The target, an Activator of Hsp90 ATPase homologue 1/2-like C-terminal domain-containing protein from Pseudomonadota: MPYATLCDQITIATPAPAVWNALVDRDKSRIWAGADFATDWQPGSSLVLTPLIVGKKSADKGEVLRAIAPDILSYRVLPRVSGLPDLPENYSLITIRLAETAGQTRLEVTHSVPASPVRRGKNFEIGPDSGRNHVAFYWRSTLPLLRDLVENRDTMALRIARHAARQ

The starting design, an 83-residue minibinder: DEEDEEDEEEIAIALRFLQQQFLQLLMLLIKMIKFLKYLKKKLEDGEDSEEIEEEISEVEKMIVENVKEMIEILEQMKKVKKR

Computed backbone of the complex, before any changes:
């Protein structure tokens, strides 16, 4: 099955080790990602993502692929709500790369998902980008939260995210 | 018949991705509603009302935008089912 790939980026006004810490710290990921990342972040280890709002019954299965601090974090996940069989081709692949210059960090995310088949109707069309649009919304929503968290900004979105993370 | 089976598979796959997007919006909506309730309780308890009222207004606007996006996803799901 072909894949659709999202590439997104954000610049964070902090050194890369601080950004890395927020990516791998379980308490911080609950805030910016809205999910509990149960893993030791060692390559080959399992990863279980549990959305905070819907709880353990909606957990996504995953696996850590690379974790080279503070440069590269890569993992794959099978979203439970996708309904796809547990086969390697149905996994989403996420790679996050950090590059520091002059005390600032550029974060680039690459997120590949199985492509959607083309589906068309009278006034409606779903193309191969449907899965990419889903993950684009996720990163567009969560990358600013990550930046706000690491930079200690006081934004409404972060206040909401912190409140949700406290249960 | 074979074409009909392929259409049903394509519909199921398209619905799965739309359902994932809808769930993301729903989870965010729940977070905003819980935070709105928290703010309204602070206002009821007599905390600084001007600042809290501004926060409530901002969250309410965020909720409206989230619901608009959810409605758009629901309309897409309906179109996928009808063909």
């Amino acid at each position: 099955m072909p894949y659709a790939t999202l590439c997104d980026q954000i610049t964070i006004a902090t050194p890369a080790p601080a950004v890395w810490n927020a990516l791998v710290d379980r308490d911080k990921s609950r805030i910016w990602a809205g999910a509990d990342f149960a893993t030791d972040w060692q390559p080959g280890s399992s990863l279980v993502l549990t959305p905070l709002i819907v709880g353990k019954k909606s957990a996504d299965k995953g696996e850590v692929l690379r974790a080279i601090a503070p440069d590269i974090l890569s993992y794959r996940v099978l979203p439970r709500v996708s309904g796809l069989p547990d086969l390697p081709e149905n996994y989403s692949l996420i790679t996050i790369r950090l590059a520091e210059t002059a005390g600032q960090t550029r974060l680039e995310v690459t997120h590949s998902v199985p492509a959607s088949p083309v589906r068309r109707g009278k006034n409606f069309e779903i193309g191969p980008d449907s899965g990419r649009n889903h993950v684009a919304f996720y990163w567009r929503s969560t990358l600013p939260l990550l930046r706000d968290l690491v930079e200690n900004r006081d934004t409404m979105a972060l206040r909401i995210a912190r409140h949700a993370a406290r249960q | 018949d074979e074409e009909d089976e392929e259409d049903e598979e394509e519909i199921a796959i398209a619905l799965r991705f739309l359902q994932q997007q809808f769930l993301q919006l729903l989870m965010l909506l729940i977070k905003m509603i819980k935070f709105l309730k928290y703010l309204k309780k602070k206002l009821e308890d007599g905390e600084d009302s001007e600042e809290i009222e501004e926060e409530i207004s901002e969250v309410e606007k965020m909720i409206v935008e989230n619901v608009k996006e959810m409605i758009e996803i629901l309309e897409q799901m309906k179109k996928v089912k009808k063909r």

The binder's first helix ran along an extended site, from target Pro117, Arg119 and Ile126, past target Val81, His134 and Phe137, to target Ile53, Val54 and the helix carrying Met156, Arg159, Ile160 and His163. Its second helix added contacts at both ends. All structures and binding outcomes here were predicted by computer, with nothing measured.

The first design carried Ile13Phe/Glu69Gln. Binder Ile13 had rested on target Pro117, while Glu69 only grazed target Phe137. In the modelled complex, the variant bound about as favorably as the starting design, which remained the running best. The new residues had the same partners, so the larger ring apparently added little, and binder Asp7 lost its salt bridge to target Arg119.

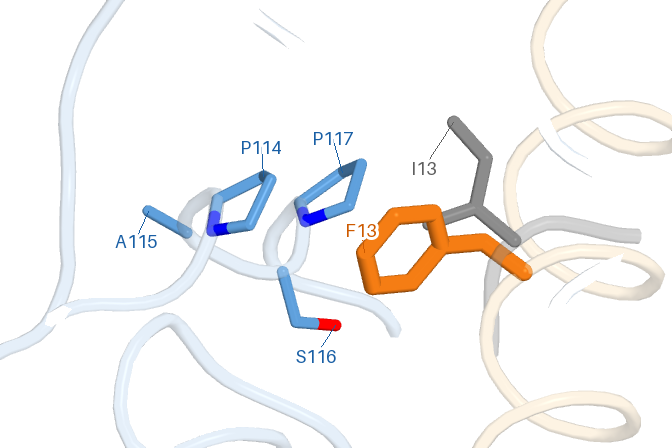
Ile13Phe near target Ser116 and Pro117, with the old side chain in gray, the new one in orange and target residues in blue. Here and below, any dashes link polar atoms that lie close in one sampled model; a bond that most other predictions lack is treated as absent in the text.

Next came Ile13Phe/Val59Ile, at binder positions that had touched target Pro117 and Met156, respectively. Together they lowered the predicted affinity and were dropped. Phe13 now reached target Ser116 and Ile126 as well, and Ile59 met target Ile160 in place of Met156. Since Phe13 had been tolerated before, suspicion fell on the extra bulk at 59, although the ring's contacts also differed.

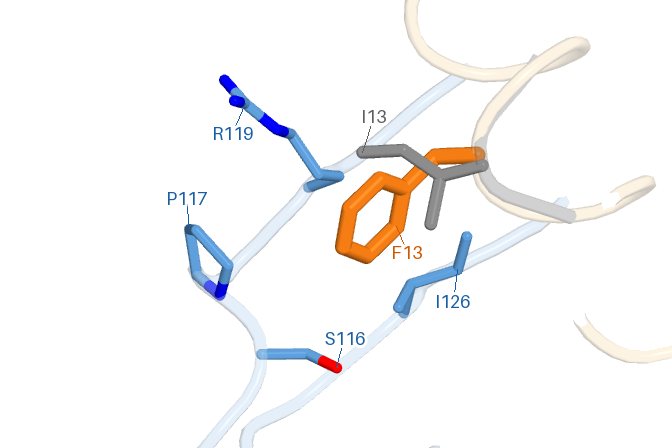
Ile13Phe among target Ser116, Pro117, Arg119 and Ile126, with the old binder laid onto the new pose.

Phe17Tyr/Met27Ser replaced a ring lying against target Ser116 and Gly131 and a methionine covering target Ile53 and Val54. Following these changes, the binder was predicted to bind more strongly, and it became the running best. Tyr17 kept the old contacts, added target Ser130 and His134, and hydrogen bonded to the backbone of target Pro114. Ser27 touched only target Val54, which binder Leu23 and Leu26 now also reached. The tyrosine hydroxyl may have suited this polar patch, or the small serine may have let the helix settle closer.

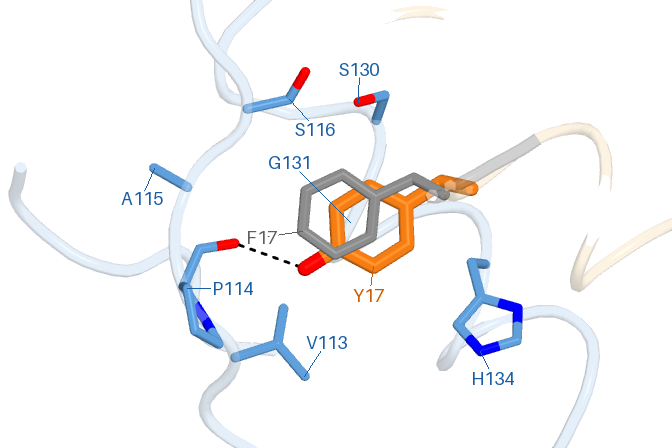
Phe17Tyr beside target Pro114, Ser116, Ser130, Gly131 and His134.

On that background, Ile11Leu/Lys31Leu altered an isoleucine with no stable partner and a lysine lying against target Ile53 and Ala164. The resulting sequence was computed to bind more loosely and was not kept. Leu31 held the same partners and Leu11 reached target Arg119, but binder Glu10 lost its salt bridge to that arginine, and binder Leu23 and Gln24 lost some packing. Those losses may have outweighed the new contact.

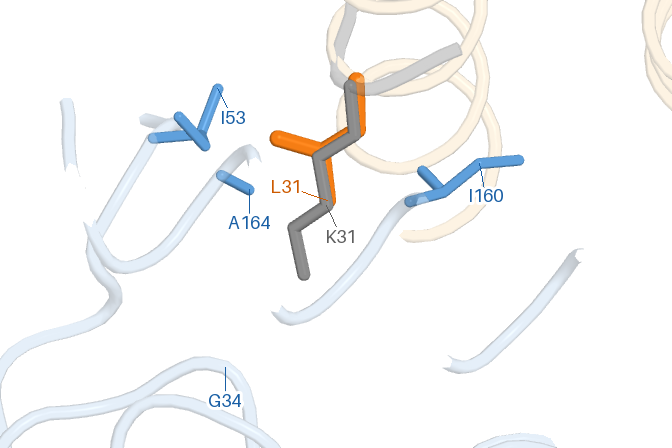
Lys31Leu with target Gly34, Ile53, Ile160 and Ala164.

Lys31Ile/Lys79Trp changed the same lysine and another that had leaned on target Phe124. The pair reduced predicted affinity, so both lysines stayed. Ile31 added target Ile160, and Trp79 spread over target Arg120, Gly121 and Phe124, hydrogen bonding to the Arg120 backbone. However, binder Glu10 again lost its salt bridge, and binder Gln20 its hydrogen bond to target His134. The added hydrophobic packing seemed to come at the expense of existing polar contacts.

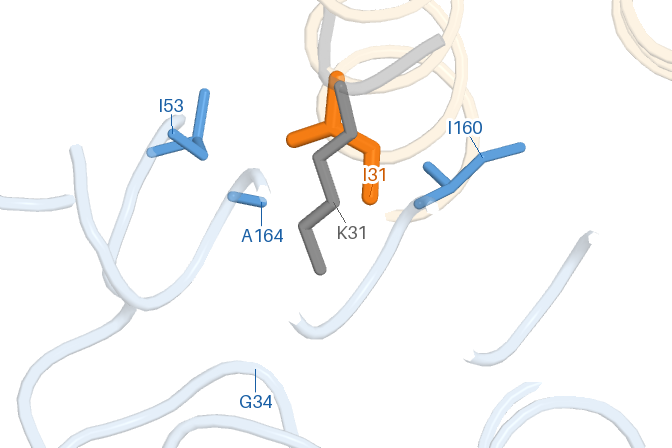
Lys31Ile with target Gly34, Ile53, Ile160 and Ala164.

Before Arg16Lys/Ile30Glu, the arginine had hydrogen bonded to the backbone of target Ser82 and the isoleucine had sat on target Ile53. The running best was predicted to remain the better binder. Lys16 merely brushed target Val81 and Ser82, while Glu30 lay against target Val54. Lysine probably could not reproduce the reach of the guanidinium group, and a carboxylate is a poor match for a hydrophobic patch. Either could have been responsible.

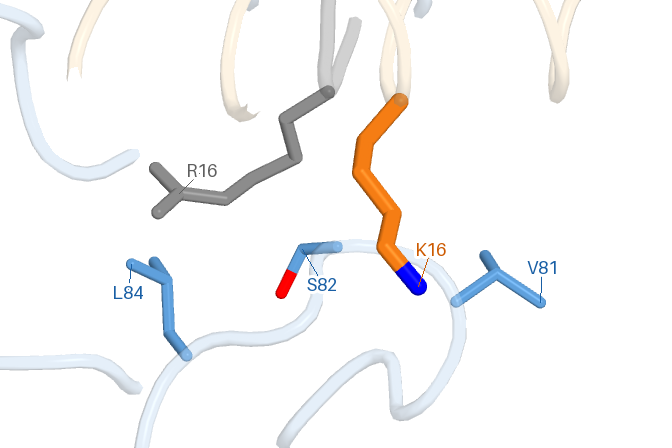
Arg16Lys next to target Val81, Ser82 and Leu84.

Glu10Arg/Leu26Asp replaced the salt-bridge partner of target Arg119 and a leucine touching target Val54. This variant was predicted to bind less favorably than the running best and was set aside. Arg10 contacted target Pro117 instead, Asp26 found no lasting partner, and binder Tyr17 and Gln20 lost hydrogen bonds. Plausible causes were a positive charge near the target arginine and the loss of nonpolar cover for the valine.

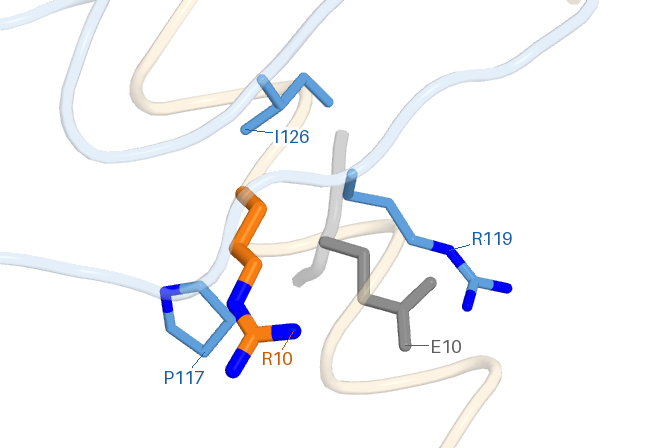
Glu10Arg near target Pro117, Arg119 and Ile126.

Glu10Asn/Lys82Gln changed that same glutamate, still paired with target Arg119, and a lysine in the binder's tail that had no steady contact. Introduced into the binder, the pair gave an improved predicted affinity, and this design became the running best. Asn10 hydrogen bonded to target Arg119 and the Arg120 backbone and lay against target Phe124, while binder Glu9 took over the salt bridge. Gln82 hydrogen bonded to target Asn123. This richer polar network was the likely benefit, though neither change was tested alone. Binder Tyr17 lost its bond to target Pro114, suggesting that bond was dispensable.

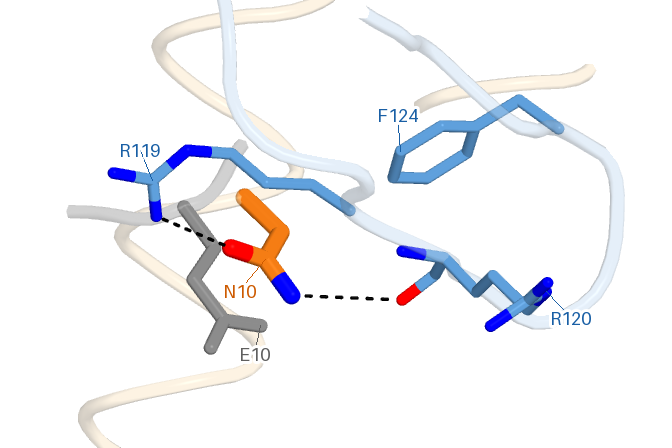
Glu10Asn with target Arg119, Arg120 and Phe124.

Phe35Tyr/Glu55Asp involved a ring nestled against target Met156, Arg159, Ile160 and His163, and an acid that touched Met156 and paired with Arg159. After these changes, the binder was expected to bind about as strongly as before, and the running best stood. Tyr35 and Asp55 preserved all those contacts, so an aromatic ring and a negative charge seemed to matter more than the exact residues.

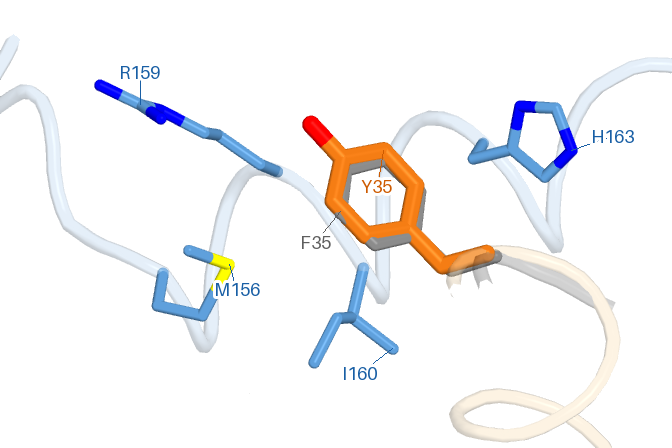
Phe35Tyr against target Met156, Arg159, Ile160 and His163.

In Gln20Thr/Glu55Arg, the original glutamine had hydrogen bonded to target His134 and the backbone of target Val81, and the glutamate had paired with target Arg159. The new sequence was computed to bind more loosely and was dropped. Thr20 kept the packing without the hydrogen bonds, and Arg55 put a positive charge beside target Arg159. Trading attraction for repulsion was a likely cost, though the threonine may have contributed.

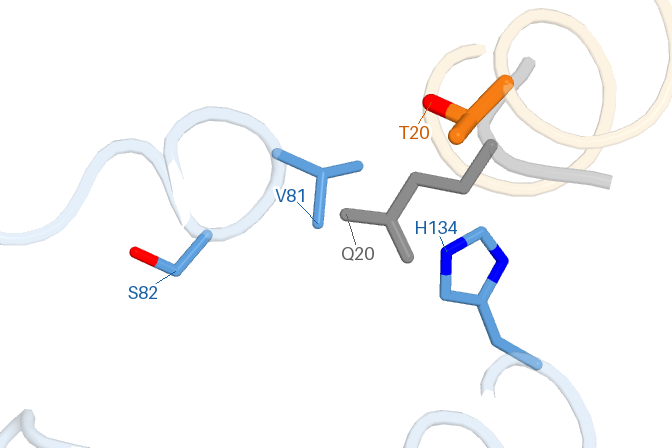
Gln20Thr near target Val81, Ser82 and His134.

Arg16Gln/Glu58Ile exchanged an arginine now resting on target Ser82 and Gly83 and a glutamate resting on target Met156. The pair was roughly neutral for predicted affinity and was not carried forward. Gln16 hydrogen bonded to the backbone of target Val81, perhaps making up for the arginine's contacts, and Ile58 stayed on the methionine.

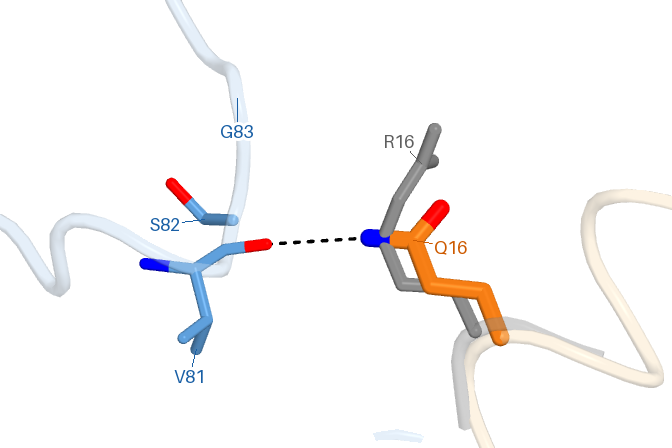
Arg16Gln beside target Val81, Ser82 and Gly83.

Ser27Ile/Tyr38Glu changed binder residues touching target Val54 and His163, respectively. Adopting it would have given a weaker predicted binder, so the running best stayed. Ile27 reached both target Ile53 and Val54, and Glu38 swapped ring packing for a hydrogen bond to the histidine. Binder Leu23 and Leu26 came away from target Val54, a contact they had also lacked with Met27. That fitted the idea that a small residue at 27 made room for its neighbors, although losing Tyr38 could also have hurt.

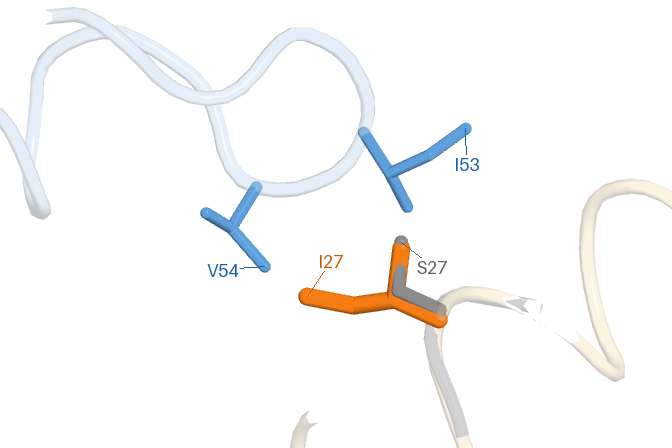
Ser27Ile with target Ile53 and Val54.

Lys34Gln/Gln82Ser replaced a lysine that skimmed target Ile53 and His163 and the glutamine bonded to target Asn123. In the modelled complex, this variant bound about as favorably as the running best, which was retained. Both new residues made only glancing contacts. Losing the Gln82 hydrogen bond at no clear cost hinted that Asn10 had been the more useful part of the earlier pair.

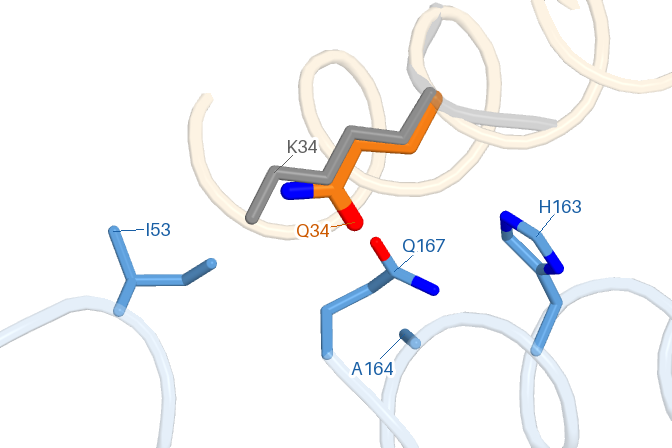
Lys34Gln near target Ile53, His163, Ala164 and Gln167.

Gln20Tyr/Glu58Phe put rings in place of the glutamine bonded to target Val81 and His134 and the glutamate on target Met156. Computed affinity was compromised, and neither change was kept. Both rings packed against the same partners, but the hydrogen bonds at 20 vanished, and binder Tyr17, Gln21 and Leu23 each lost packing. Tyrosine may have been too bulky for the middle of the interface.

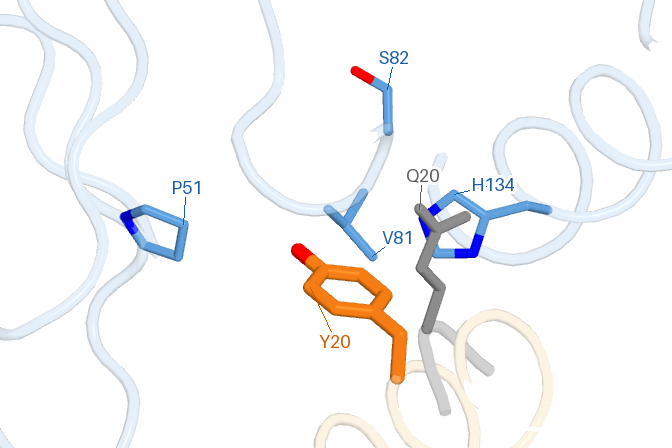
Gln20Tyr among target Pro51, Val81, Ser82 and His134.

Gln20Ile/Lys34Ile changed that hydrogen-bonded glutamine again, along with the lysine at the edge of target Ile53 and His163. With both in place, the binder was predicted to bind about as strongly as before, leaving the running best unchanged. Ile20 lay against target Val81 and His134 without hydrogen bonds, and Ile34 picked up target Gln167. The glutamine's bonds therefore looked replaceable, whether through nonpolar packing at 20 or compensation at 34.

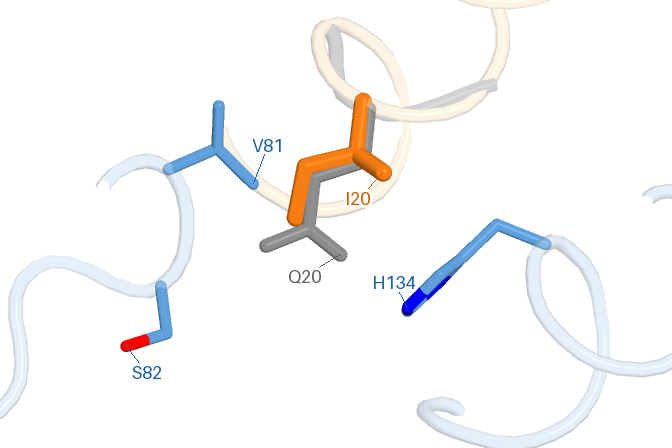
Gln20Ile near target Val81, Ser82 and His134.

Before Gln21Leu/Lys79Tyr, the glutamine had touched target His134 and the lysine had made a backbone hydrogen bond to target Asn123. The sequence containing both changes was modelled as binding more loosely and was discarded. Leu21 added target Phe137, and Tyr79 covered target Gly121, Lys122 and Phe124, bonding to the Lys122 backbone. Meanwhile, binder Glu9, Asn10 and Ile13 lost interactions with target Arg119 or Arg120. As with tryptophan, a ring at 79 may have disturbed that network.

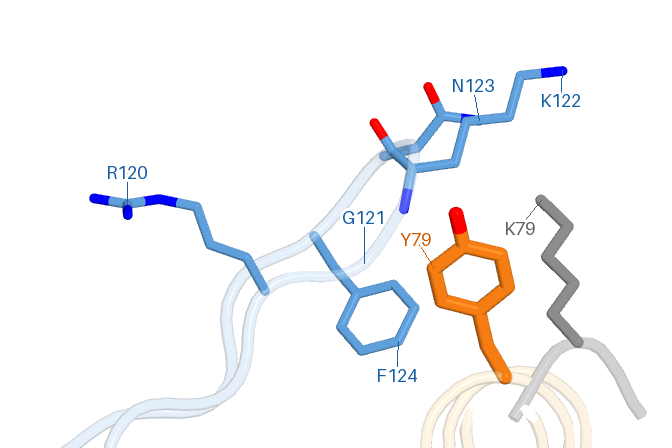
Lys79Tyr alongside target Arg120, Gly121, Lys122, Asn123 and Phe124.

Leu25Gln/Glu69Lys altered a leucine lying on target Phe137 and a glutamate that scarcely reached it. The changes were about neutral for predicted affinity and were not adopted. Gln25 still lay on the ring and Lys69 remained marginal, suggesting that this spot was undemanding, even though binder Gln24 lost its hold on target Tyr138.

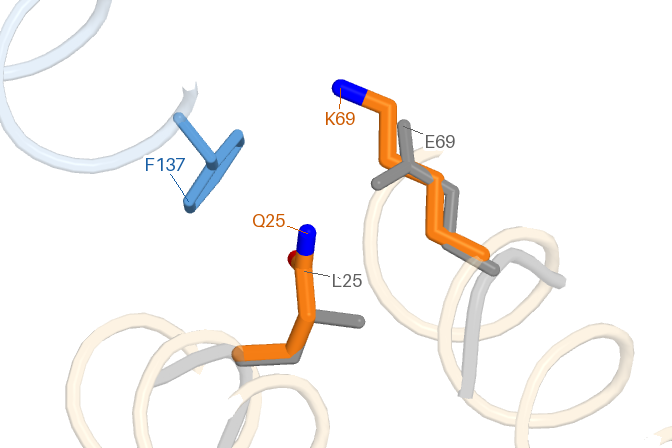
Leu25Gln/Glu69Lys beside target Phe137.

The best design overall, predicted to bind better than the start, carried Glu10Asn/Phe17Tyr/Met27Ser/Lys82Gln: DEEDEEDEENIAIALRYLQQQFLQLLSLLIKMIKFLKYLKKKLEDGEDSEEIEEEISEVEKMIVENVKEMIEILEQMKKVKQR

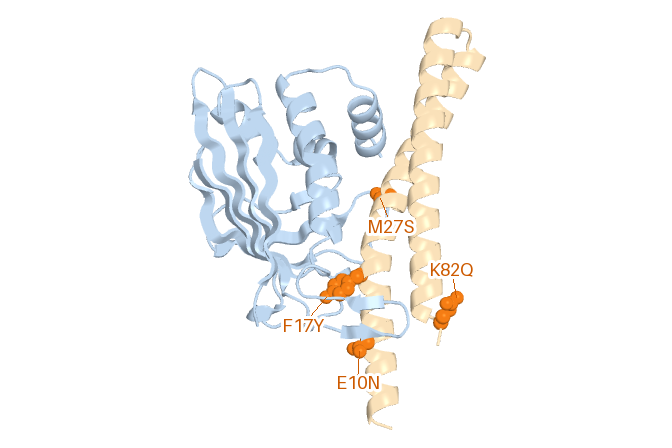
The whole final complex, with the target in pale blue, the binder in pale orange and the side chains that differ from the start as orange spheres.

For this target, the predictions favored a polar network around its Arg119 and Arg120, supplied by an acid at binder position 9 and asparagine at 10. In the middle of the site, they favored tyrosine at 17 together with a small residue at 27, with binder Leu23, Leu26 and Ile30 covering target Ile53 and Val54. Binder Gln20 and Gln24 held the area around target His134, and isoleucine was tolerated at 20. Against the target helix bearing Arg159, the preferred designs had an aromatic ring at binder position 35 and an acid at 55. Binder positions 25, 34, 69 and 82 looked permissive.

Because changes came in pairs, the things to avoid were less certain. The predictions went against designs with arginine at binder position 10 or 55, acids at 26 or 30, leucine or isoleucine in place of Lys31, or large rings at 20 or 79. Extra local packing repeatedly failed to help when contacts elsewhere along the interface were lost.